The target was the multi-ubiquitin domain-containing protein from Microbacterium; the chain shown may be only one domain of it.

Target sequence: MSSTITEKVKNRVVSVTVNRKPVDLPDKHVTGRVIKESAIAQGVAIGLDFQLSEKKGAKFHPVADTDTITVQNGDEFRAVTGEDNS

The binder was an antibody Fv, the paired variable domains of a heavy and a light chain, each of which meets its target mainly through three loops called CDRs. Residues are numbered sequentially along each chain shown.

Starting design: VH: QVQLVESGGGLVKPGGSLRLSCAASGFTSDSYKMTWIRQAPGQGLEWVSYIITSVNLIYYADSVKGRFTISRDNAKNSLFLQMNSLRVEDTAVYYCARFDLRNHTEVWGQGTTVTVSS VL: DIQMTQSPSSLSASVGDRVTITCRASQSIQSSVNWYQQKPGKAPKLLIYAASKLASGVPSRFSGSGSGTDFTLTISSLQPEDFATYYCQQTFNPRGWTFGQGTRLEIK

Modelled complex:
């Protein structure tokens, strides 16, 4: 009997945006890879090879797949391909 | 090729319990949204519960929160819906569905019927 | 919760007609709308995703348009197999994939 998944959903969900779509994250400490995986699973039209960046003030800063960052509700991310004019 | 088959529906009295199963046949290794969606007789589609498997996030519709529990067994490639404290308004065909949002494909089961009646 | 309101709830049309069904979201959802076709006794079938993109294997007479709050499904020349119930669905908010109430398309 599996009981492990249901209890985690009640706590530590952090709601961010990726490309202006709301995305729930499973923990406040996540990698750039987990952010992209979560976004894809929640319907954001990106690939795992897209470049992720986080808005800090007026500027966006790159977040590598292996970077661990601390997120909070309302944090904003962009994920774009290298072929886009971003 | 992935196929989904629901089972466990039946007739139950109000206040009773049922456990629905959704067995996947075929292989799936990707992260997906696994969903229970129901349709009452002559009515539209209503989402019930889903799990986003890559991040283990679980959601319930307000109408079933606290009464229904979604779970899965990865070894058996199966999704479950434990339904407690059933009400007449829970009467519906229950579909299991897998949503692949990367490839924009969906696989639906045939549905299993739950009837809640005295 | 994001409510999706479809219009009309039903309509009658003839083979060859152009049919338009609309869906309005209670808030801006960008282009995060799917459209589904459902025939009696069958599971729904995905027609359109991301408001305007045609799902694999769907005939080109189906098209979708809109962004923000107002969305349209169009069938350019109705075929006999197109008589069904159609649903829109928002895919914007991960905490619920709410459906419109459906539009039943009947043969005249």
């Amino acid at each position: 009997m599996s009981s492990t998944i249901t209890e985690k959903v009640k706590n530590r969900v952090v709601s961010v945006t990726v490309n202006r779509k709301p995305v729930d994250l499973p923990d406040k400490h996540v990698t750039g890879r987990v952010i992209k995986e979560s976004a894809i699973a929640q319907g954001v039209a990106i690939g795992l090879d897209f470049q992720l960046s986080e808005k800090k003030g007026a500027k966006f800063h790159p977040v590598a797949d292996t970077d661990t960052i601390t997120v909070q509700n309302g944090d904003e991310f962009r994920a774009v391909t290298g072929e886009d004019n971003s | 090729q992935v196929q989904l088959v629901e089972s466990g529906g039946g007739l139950v009295k109000p206040g009773g319990s049922l456990r629905l199963s959704c067995a996947a046949s075929g292989f799936t290794s990707d992260s997906y949204k696994m969903t229970w969606i129901r349709q009452a007789p002559g009515q539209g589609l209503e989402w019930v519960s889903y799990i986003i498997t890559s991040v283990n996030l679980i959601y319930y519709a307000d109408s079933v929160k606290g009464r229904f529990t979604i779970s899965r067994d990865n070894a058996k490639n199966s999704l479950f819906l434990q339904m407690n404290s059933l009400r007449v308004e829970d009467t519906a065909v229950y579909y299991c569905a897998r949503f692949d949002l990367r490839n924009h494909t969906e696989v639906w089961g045939q549905g299993t019927t739950v009837t809640v009646s005295s | 919760d994001i409510q999706m309101t479809q219009s009309p709830s039903s309509l009658s049309a003839s083979v060859g007609d152009r049919v338009t069904i609309t869906c309005r979201a209670s808030q801006s959802i960008q282009s995060s709308v799917n459209w589904y076709q459902q025939k009696p006794g069958k599971a729904p079938k995905l027609l359109i995703y991301a408001a305007s993109k045609l799902a694999s294997g769907v005939p080109s007479r189906f098209s979708g348009s809109g962004s923000g709050t107002d969305f349209t499904l169009t069938i350019s020349s109705l075929q006999p197999e197109d008589f069904a119930t159609y649903y829109c669905q928002q895919t914007f908010n991960p905490r619920g994939w709410t459906f419109g109430q459906g539009t039943r398309l009947e043969i005249k």

Every structure and every binding effect described here was computed, and none was measured.

The site combined a helix with a neighbouring strand and the loops around them. On the helix, A41 and Q42 offered a small greasy spot beside a polar one, with the acidic E37 close by. Along the strand, the basic K21 and the acidic D24 flanked P22 and V23, and P26 followed in a loop. In the starting model, heavy-chain I52 and L101 covered A41, while V55 and L57 lay over P26. Heavy-chain Y59 hydrogen-bonded to D24. The light chain held the strand: Q30 and S32 bonded near K21, F92 and P94 covered P22, and R95 formed a salt bridge with D24.

## Heavy-chain S54D

This mutant carried one substitution in CDR-H2, S54D, exchanging a small polar side chain for an acidic one. Computed binding went down, and the starting design remained the working design. S54 had only grazed the target's E37. The modelling gave no dependable placement for D54, so its contacts could not be read. A likely reason is charge: aspartate and E37 are both negative and would be expected to repel.

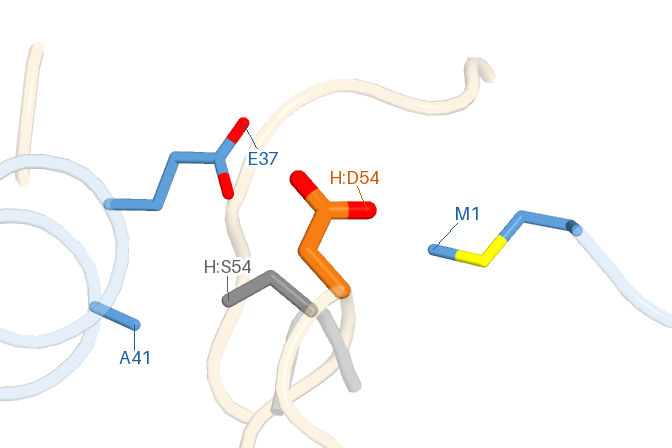
Close-up of heavy-chain S54D, with the old side chain in gray, the new one in orange and the target's M1, E37 and A41 in blue. Only one of the repeated predictions is pictured each time, with dashes for its possible hydrogen bonds; only those that persist from model to model count as bonds in the text.

## Heavy-chain K33N with light-chain S32K

Two substitutions came together here: K33N in CDR-H1 and S32K in CDR-L1. The mutant was inferior by the score and was set aside. Heavy-chain K33 had made only slight contact with A41, whereas light-chain S32 had hydrogen-bonded to K21. Neither new side chain could be placed with confidence. Lysine at light-chain 32 would bring a positive charge towards the positive K21, which may have hurt, but the pair could not be separated.

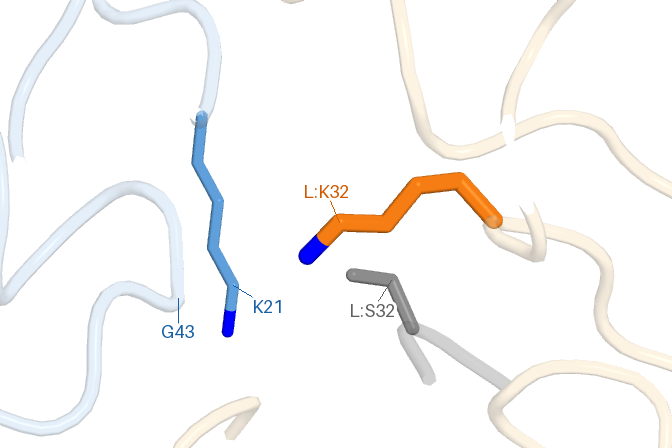
Close-up of light-chain S32K, with the target's K21 and G43.

## Heavy-chain L57Y with light-chain F92Y

This mutant placed tyrosine at two positions, L57Y in CDR-H2 and F92Y in CDR-L3. It was predicted to bind far more weakly, so the working design did not change. L57 had rested on D24 and P26, and F92 on K21 and P22. No trustworthy arrangement emerged for either tyrosine. Both substitutions put a polar hydroxyl where a purely greasy side chain had been, which may have suited these contacts poorly; which one did more harm is unknown.

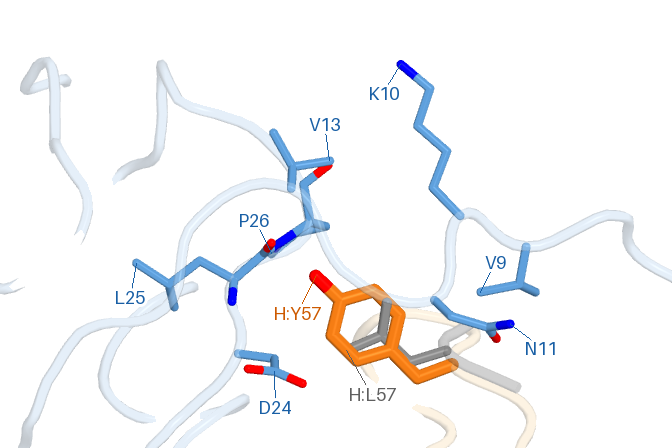
Close-up of heavy-chain L57Y, with the target's V9, K10, N11, V13, D24, L25 and P26.

## Light-chain Q30I

A single substitution in CDR-L1, Q30I, replaced a polar side chain with a branched greasy one. The modelled interface deteriorated greatly, and the mutant was dropped. Q30 had hydrogen-bonded to the backbone of R20 and lain against K21. Isoleucine's side chain cannot form a hydrogen bond, but whether that loss accounts for so large a drop is uncertain. With no reliable pose for I30, the contacts did not settle the matter.

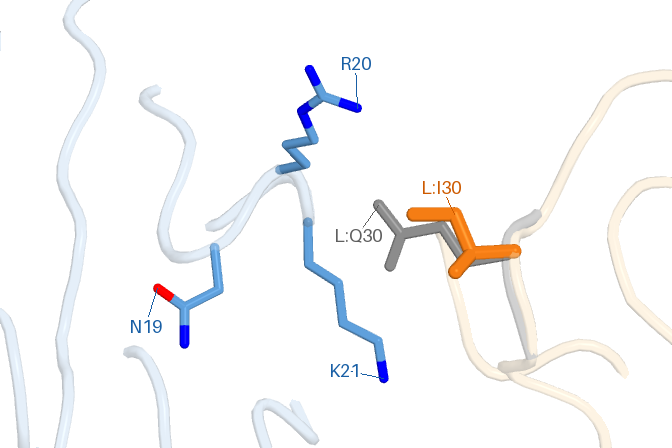
Close-up of light-chain Q30I, the mutant laid onto the earlier design's pose, with the target's N19, R20 and K21.

## Heavy-chain I58Y with light-chain R95I

The next mutant joined I58Y in CDR-H2 to R95I in CDR-L3. By the score it was inferior, and the working design stood. I58 had lightly touched I5, at the edge of the site, while R95 had held D24 through a salt bridge. The model was not confident about where either replacement would sit. Isoleucine has no charge with which to answer D24, so losing that pairing probably contributed, though the part played by I58Y remains open.

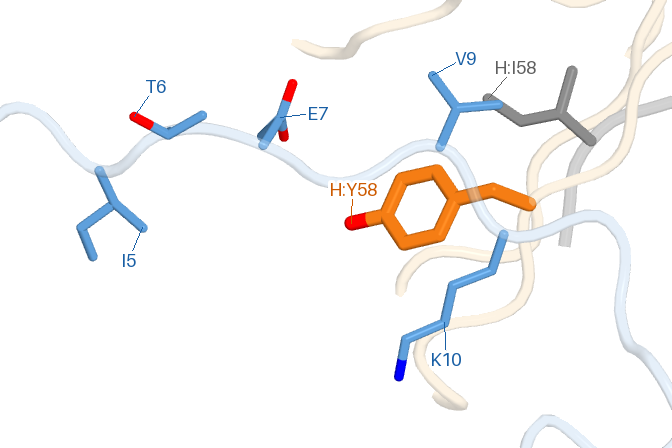
Close-up of heavy-chain I58Y, with the target's I5, T6, E7, V9 and K10.

## Heavy-chain I52G with V55A

Both substitutions in this mutant trimmed CDR-H2: I52G removed a side chain almost entirely, and V55A shortened another. Computed binding went down by a wide margin, and neither substitution was kept. I52 had covered A41 and Q42 on the helix, and V55 had lain on P26. The mutant had no pose firm enough to show what replaced those contacts. The simplest inference is lost greasy surface, since glycine and alanine offer much less of it, but the two losses were never tested apart.

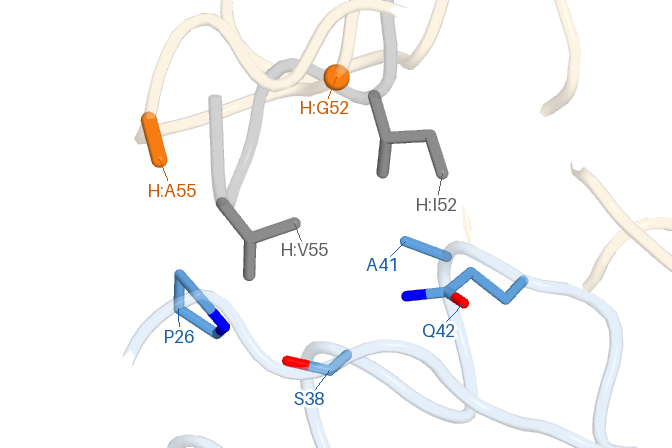
Close-up of heavy-chain V55A and I52G, the mutant laid onto the earlier design's pose, with the target's P26, S38, A41 and Q42.

## Light-chain Q30W with P94T

Here Q30W in CDR-L1 was combined with P94T in CDR-L3. The score hardly moved, and the working design was retained. W30 lay against R20, replacing the bond to that residue's backbone and the contact with K21. P94 had rested on P22 and Q42, whereas T94 only skimmed S15, P22, V23 and D24. The whole pose shifted: heavy-chain Y50 took over the hydrogen bond to D24 as Y59 moved to N11, V55 went from P26 to E37, and R102 left L48. Gains and losses seem to have roughly balanced.

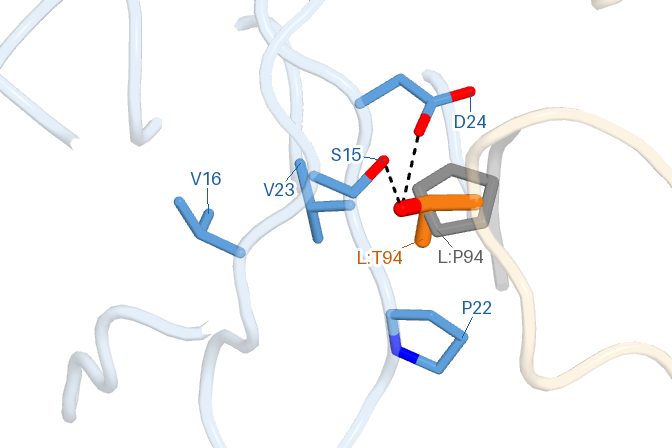
Close-up of light-chain P94T, the old binder laid onto the new pose, with the target's S15, V16, P22, V23 and D24.

## Heavy-chain I52V with Y59L

This mutant changed two CDR-H2 residues, I52V being a slight shortening and Y59L the replacement of an aromatic, polar-tipped side chain by a greasy one. The two designs came out level, and the working design was unchanged. V52 kept its hold on A41 but lost Q42. L59 only brushed V13 and D24, where Y59 had hydrogen-bonded to D24. Elsewhere, V55 moved from P26 to E37, and framework residue T69 reached E7. Valine is still greasy, which may be why the contact with A41 survived.

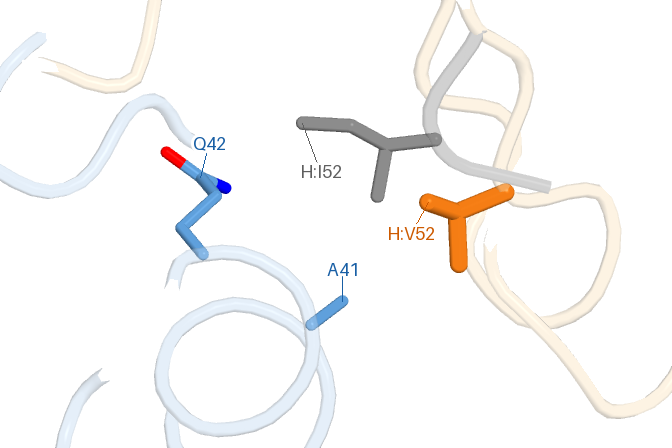
Close-up of heavy-chain I52V, with the target's A41 and Q42.

## Light-chain S32K

The CDR-L1 substitution S32K was now tried alone. The mutant was predicted to bind far more weakly and was not carried forward. S32 had been hydrogen-bonded to K21, and the modelling found no convincing position for K32. Two lysines in the same neighbourhood would be expected to repel, which fits the result. Because S32K stood alone this time, it was probably also a burden in the earlier mutant that paired it with K33N.

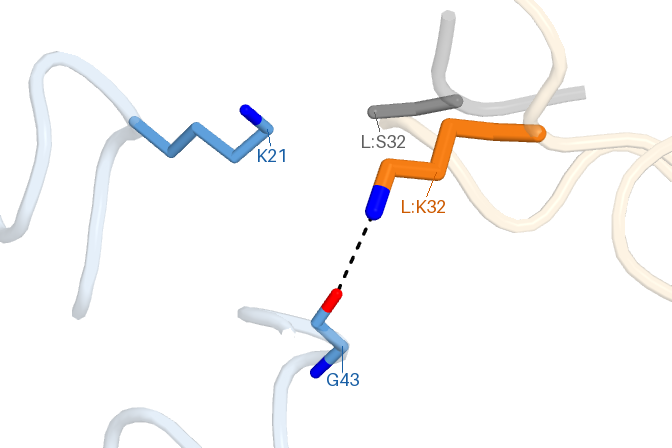
Close-up of light-chain S32K, with the target's K21 and G43.

## Light-chain Q30L with W97I

Two light-chain substitutions were made together, Q30L in CDR-L1 and W97I in CDR-L3. The mutant was far superior by the score and became the working design. L30 lay against both R20 and K21, without Q30's hydrogen bond to the backbone of R20. Residue 97 had no steady contact with the target before or after. On the heavy chain, S31 and S54 both gained hydrogen bonds to E37, and V55 reached V34; light-chain P94 let go of P22. The new bonds to E37 may explain part of the gain, but not which substitution brought it about. Nor do the contacts show why leucine fared so differently from isoleucine at position 30, since W97I was also present.

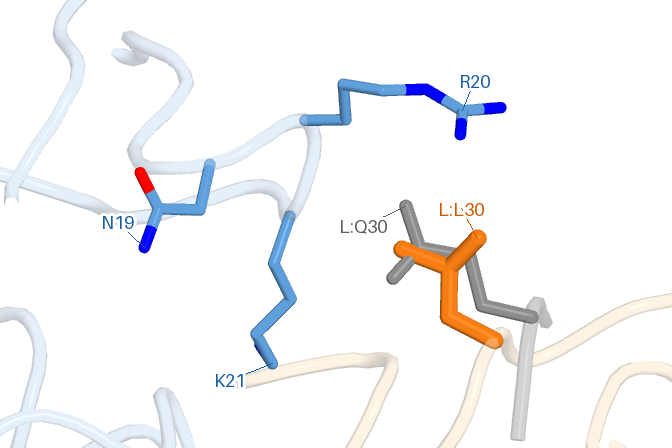
Close-up of light-chain Q30L, with the target's N19, R20 and K21.

## Heavy-chain S54I with L101F

This mutant paired S54I in CDR-H2 with L101F in CDR-H3. Predicted binding was essentially unchanged, and the working design kept its place. I54 merely brushed E37, where S54 had been hydrogen-bonded. F101 covered the same helix residues as L101 had, namely E37, I40 and A41. Some contacts fell away elsewhere: V55 with V34, H104 with I40, and light-chain K53 with A45. Phenylalanine is greasy like leucine, which probably preserved the contact on the helix, though the level score does not reveal what each substitution did.

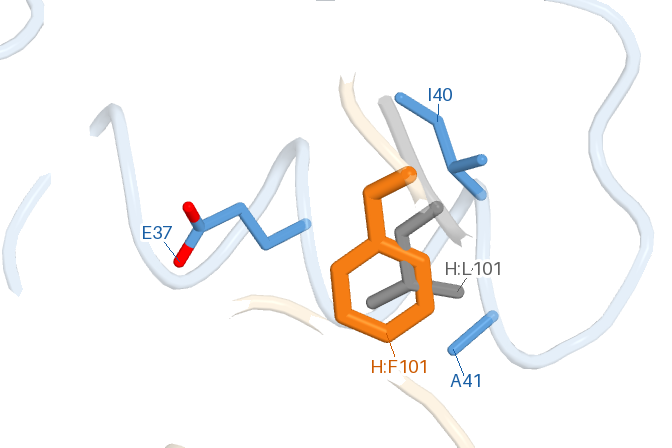
Close-up of heavy-chain L101F, with the target's E37, I40 and A41.

## Light-chain R95F

One CDR-L3 substitution, R95F, replaced a positively charged side chain with an aromatic one. The modelled interface deteriorated severely, and R95 stayed. In the working design it had formed a salt bridge with D24 and a hydrogen bond to S15. F95 had no dependable pose. Phenylalanine carries no charge and cannot offer a side-chain hydrogen bond, so it could replace neither interaction, a likely reason for the fall.

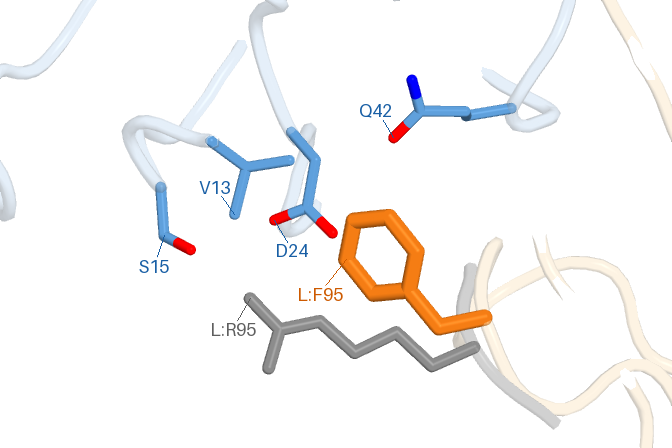
Close-up of light-chain R95F, the mutant laid onto the earlier design's pose, with the target's V13, S15, D24 and Q42.

## Heavy-chain R102S with T105K

Two CDR-H3 substitutions were combined, R102S removing a positive charge and T105K adding one. The modelled interface improved, and both were carried forward. R102 had lain against L48, which S102 scarcely reached. Position 105 made no steady contact with the target in either design. The listed contacts therefore do not explain the gain, and neither substitution can be given the credit.

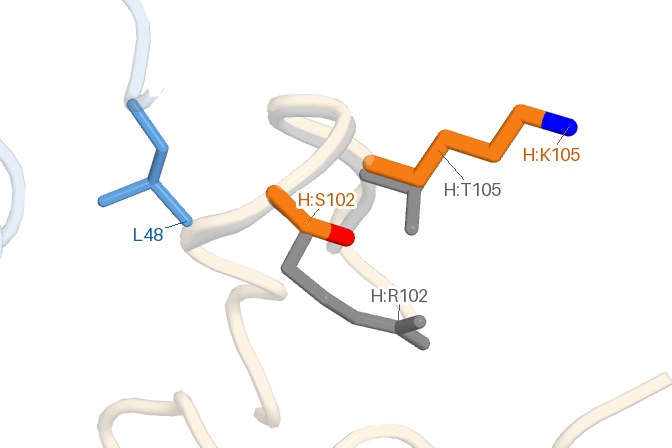
Close-up of heavy-chain R102S and T105K, with the target's L48.

## Light-chain P94N

This mutant had a single CDR-L3 substitution, P94N, exchanging a rigid greasy residue for a polar one. Computed binding went up, and the mutant became the working design. P94 had only rested on Q42. N94 kept that contact and added hydrogen bonds to K21, to Q42 and to the backbone of P22, while neighbouring R95 lost its bond to S15. Asparagine has a polar side chain that can form hydrogen bonds and proline does not, which probably accounts for the improvement.

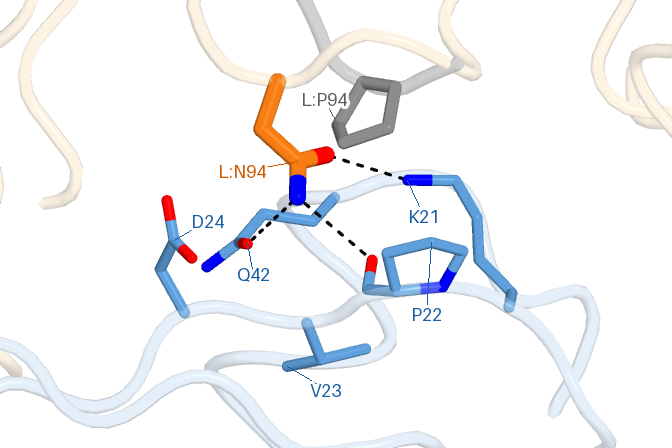
Close-up of light-chain P94N, with the target's K21, P22, V23, D24 and Q42.

## Heavy-chain L101K

The substitution L101K, in CDR-H3, replaced a greasy side chain with a positively charged one. The mutant was predicted to bind more weakly, and L101 was kept. K101 formed a salt bridge with E37 but gave up leucine's cover of I40 and A41. Heavy-chain Y32 moved onto E37, I40 and A41, while S31 and S54 lost their hydrogen bonds to E37 and V55 lost V34. The new charge pairing apparently did not repay those losses.

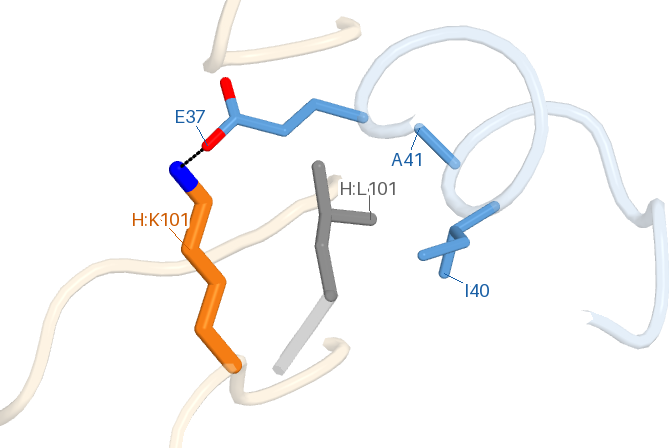
Close-up of heavy-chain L101K, with the target's E37, I40 and A41.

## The final design

The best design overall was the P94N mutant, which also carried light-chain Q30L and W97I and heavy-chain R102S and T105K. It was predicted to bind far more tightly than the starting design.

Final design: VH: QVQLVESGGGLVKPGGSLRLSCAASGFTSDSYKMTWIRQAPGQGLEWVSYIITSVNLIYYADSVKGRFTISRDNAKNSLFLQMNSLRVEDTAVYYCARFDLSNHKEVWGQGTTVTVSS VL: DIQMTQSPSSLSASVGDRVTITCRASQSILSSVNWYQQKPGKAPKLLIYAASKLASGVPSRFSGSGSGTDFTLTISSLQPEDFATYYCQQTFNNRGITFGQGTRLEIK

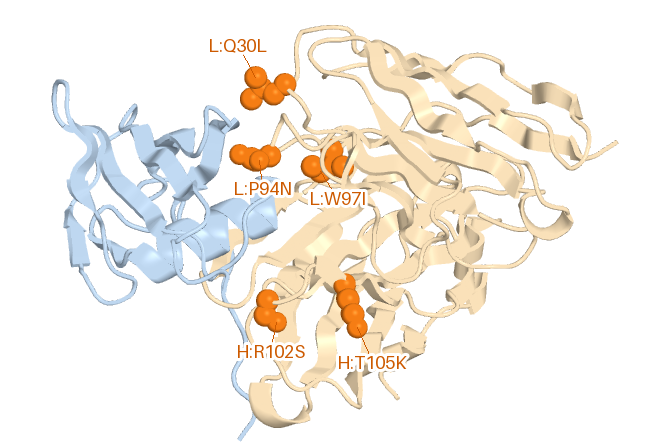
The whole final complex, with the target in pale blue, the binder in pale orange and the side chains that differ from the start as orange spheres.

## What this target wants from a binder

On the helix, the predictions favoured greasy heavy-chain side chains over I40 and A41. Leucine served well at 101, and phenylalanine was tolerated alongside S54I, but lysine was not, even with a salt bridge to E37. Isoleucine or valine suited position 52; cutting back 52 and 55 together was costly. Near E37, a small polar residue such as S54 was favoured and an acidic one was best avoided.

On the strand, light-chain R95 was the clearest requirement: it paired with D24, and its replacement by phenylalanine alone was severely penalised. Asparagine was favoured at 94, where it could bond around K21, P22 and Q42. Position 32 called for a small side chain such as serine, not a lysine facing K21. At position 30, leucine was favoured, though only in company with W97I, while isoleucine alone did badly; greasiness by itself was therefore no guide there.

Other lessons are less certain. Heavy-chain L57 and light-chain F92 seemed best left greasy, but they were changed only together. Y59's bond to D24 looked dispensable when I52V was also present. The benefit of R102S with T105K belongs to the pair and remains unexplained.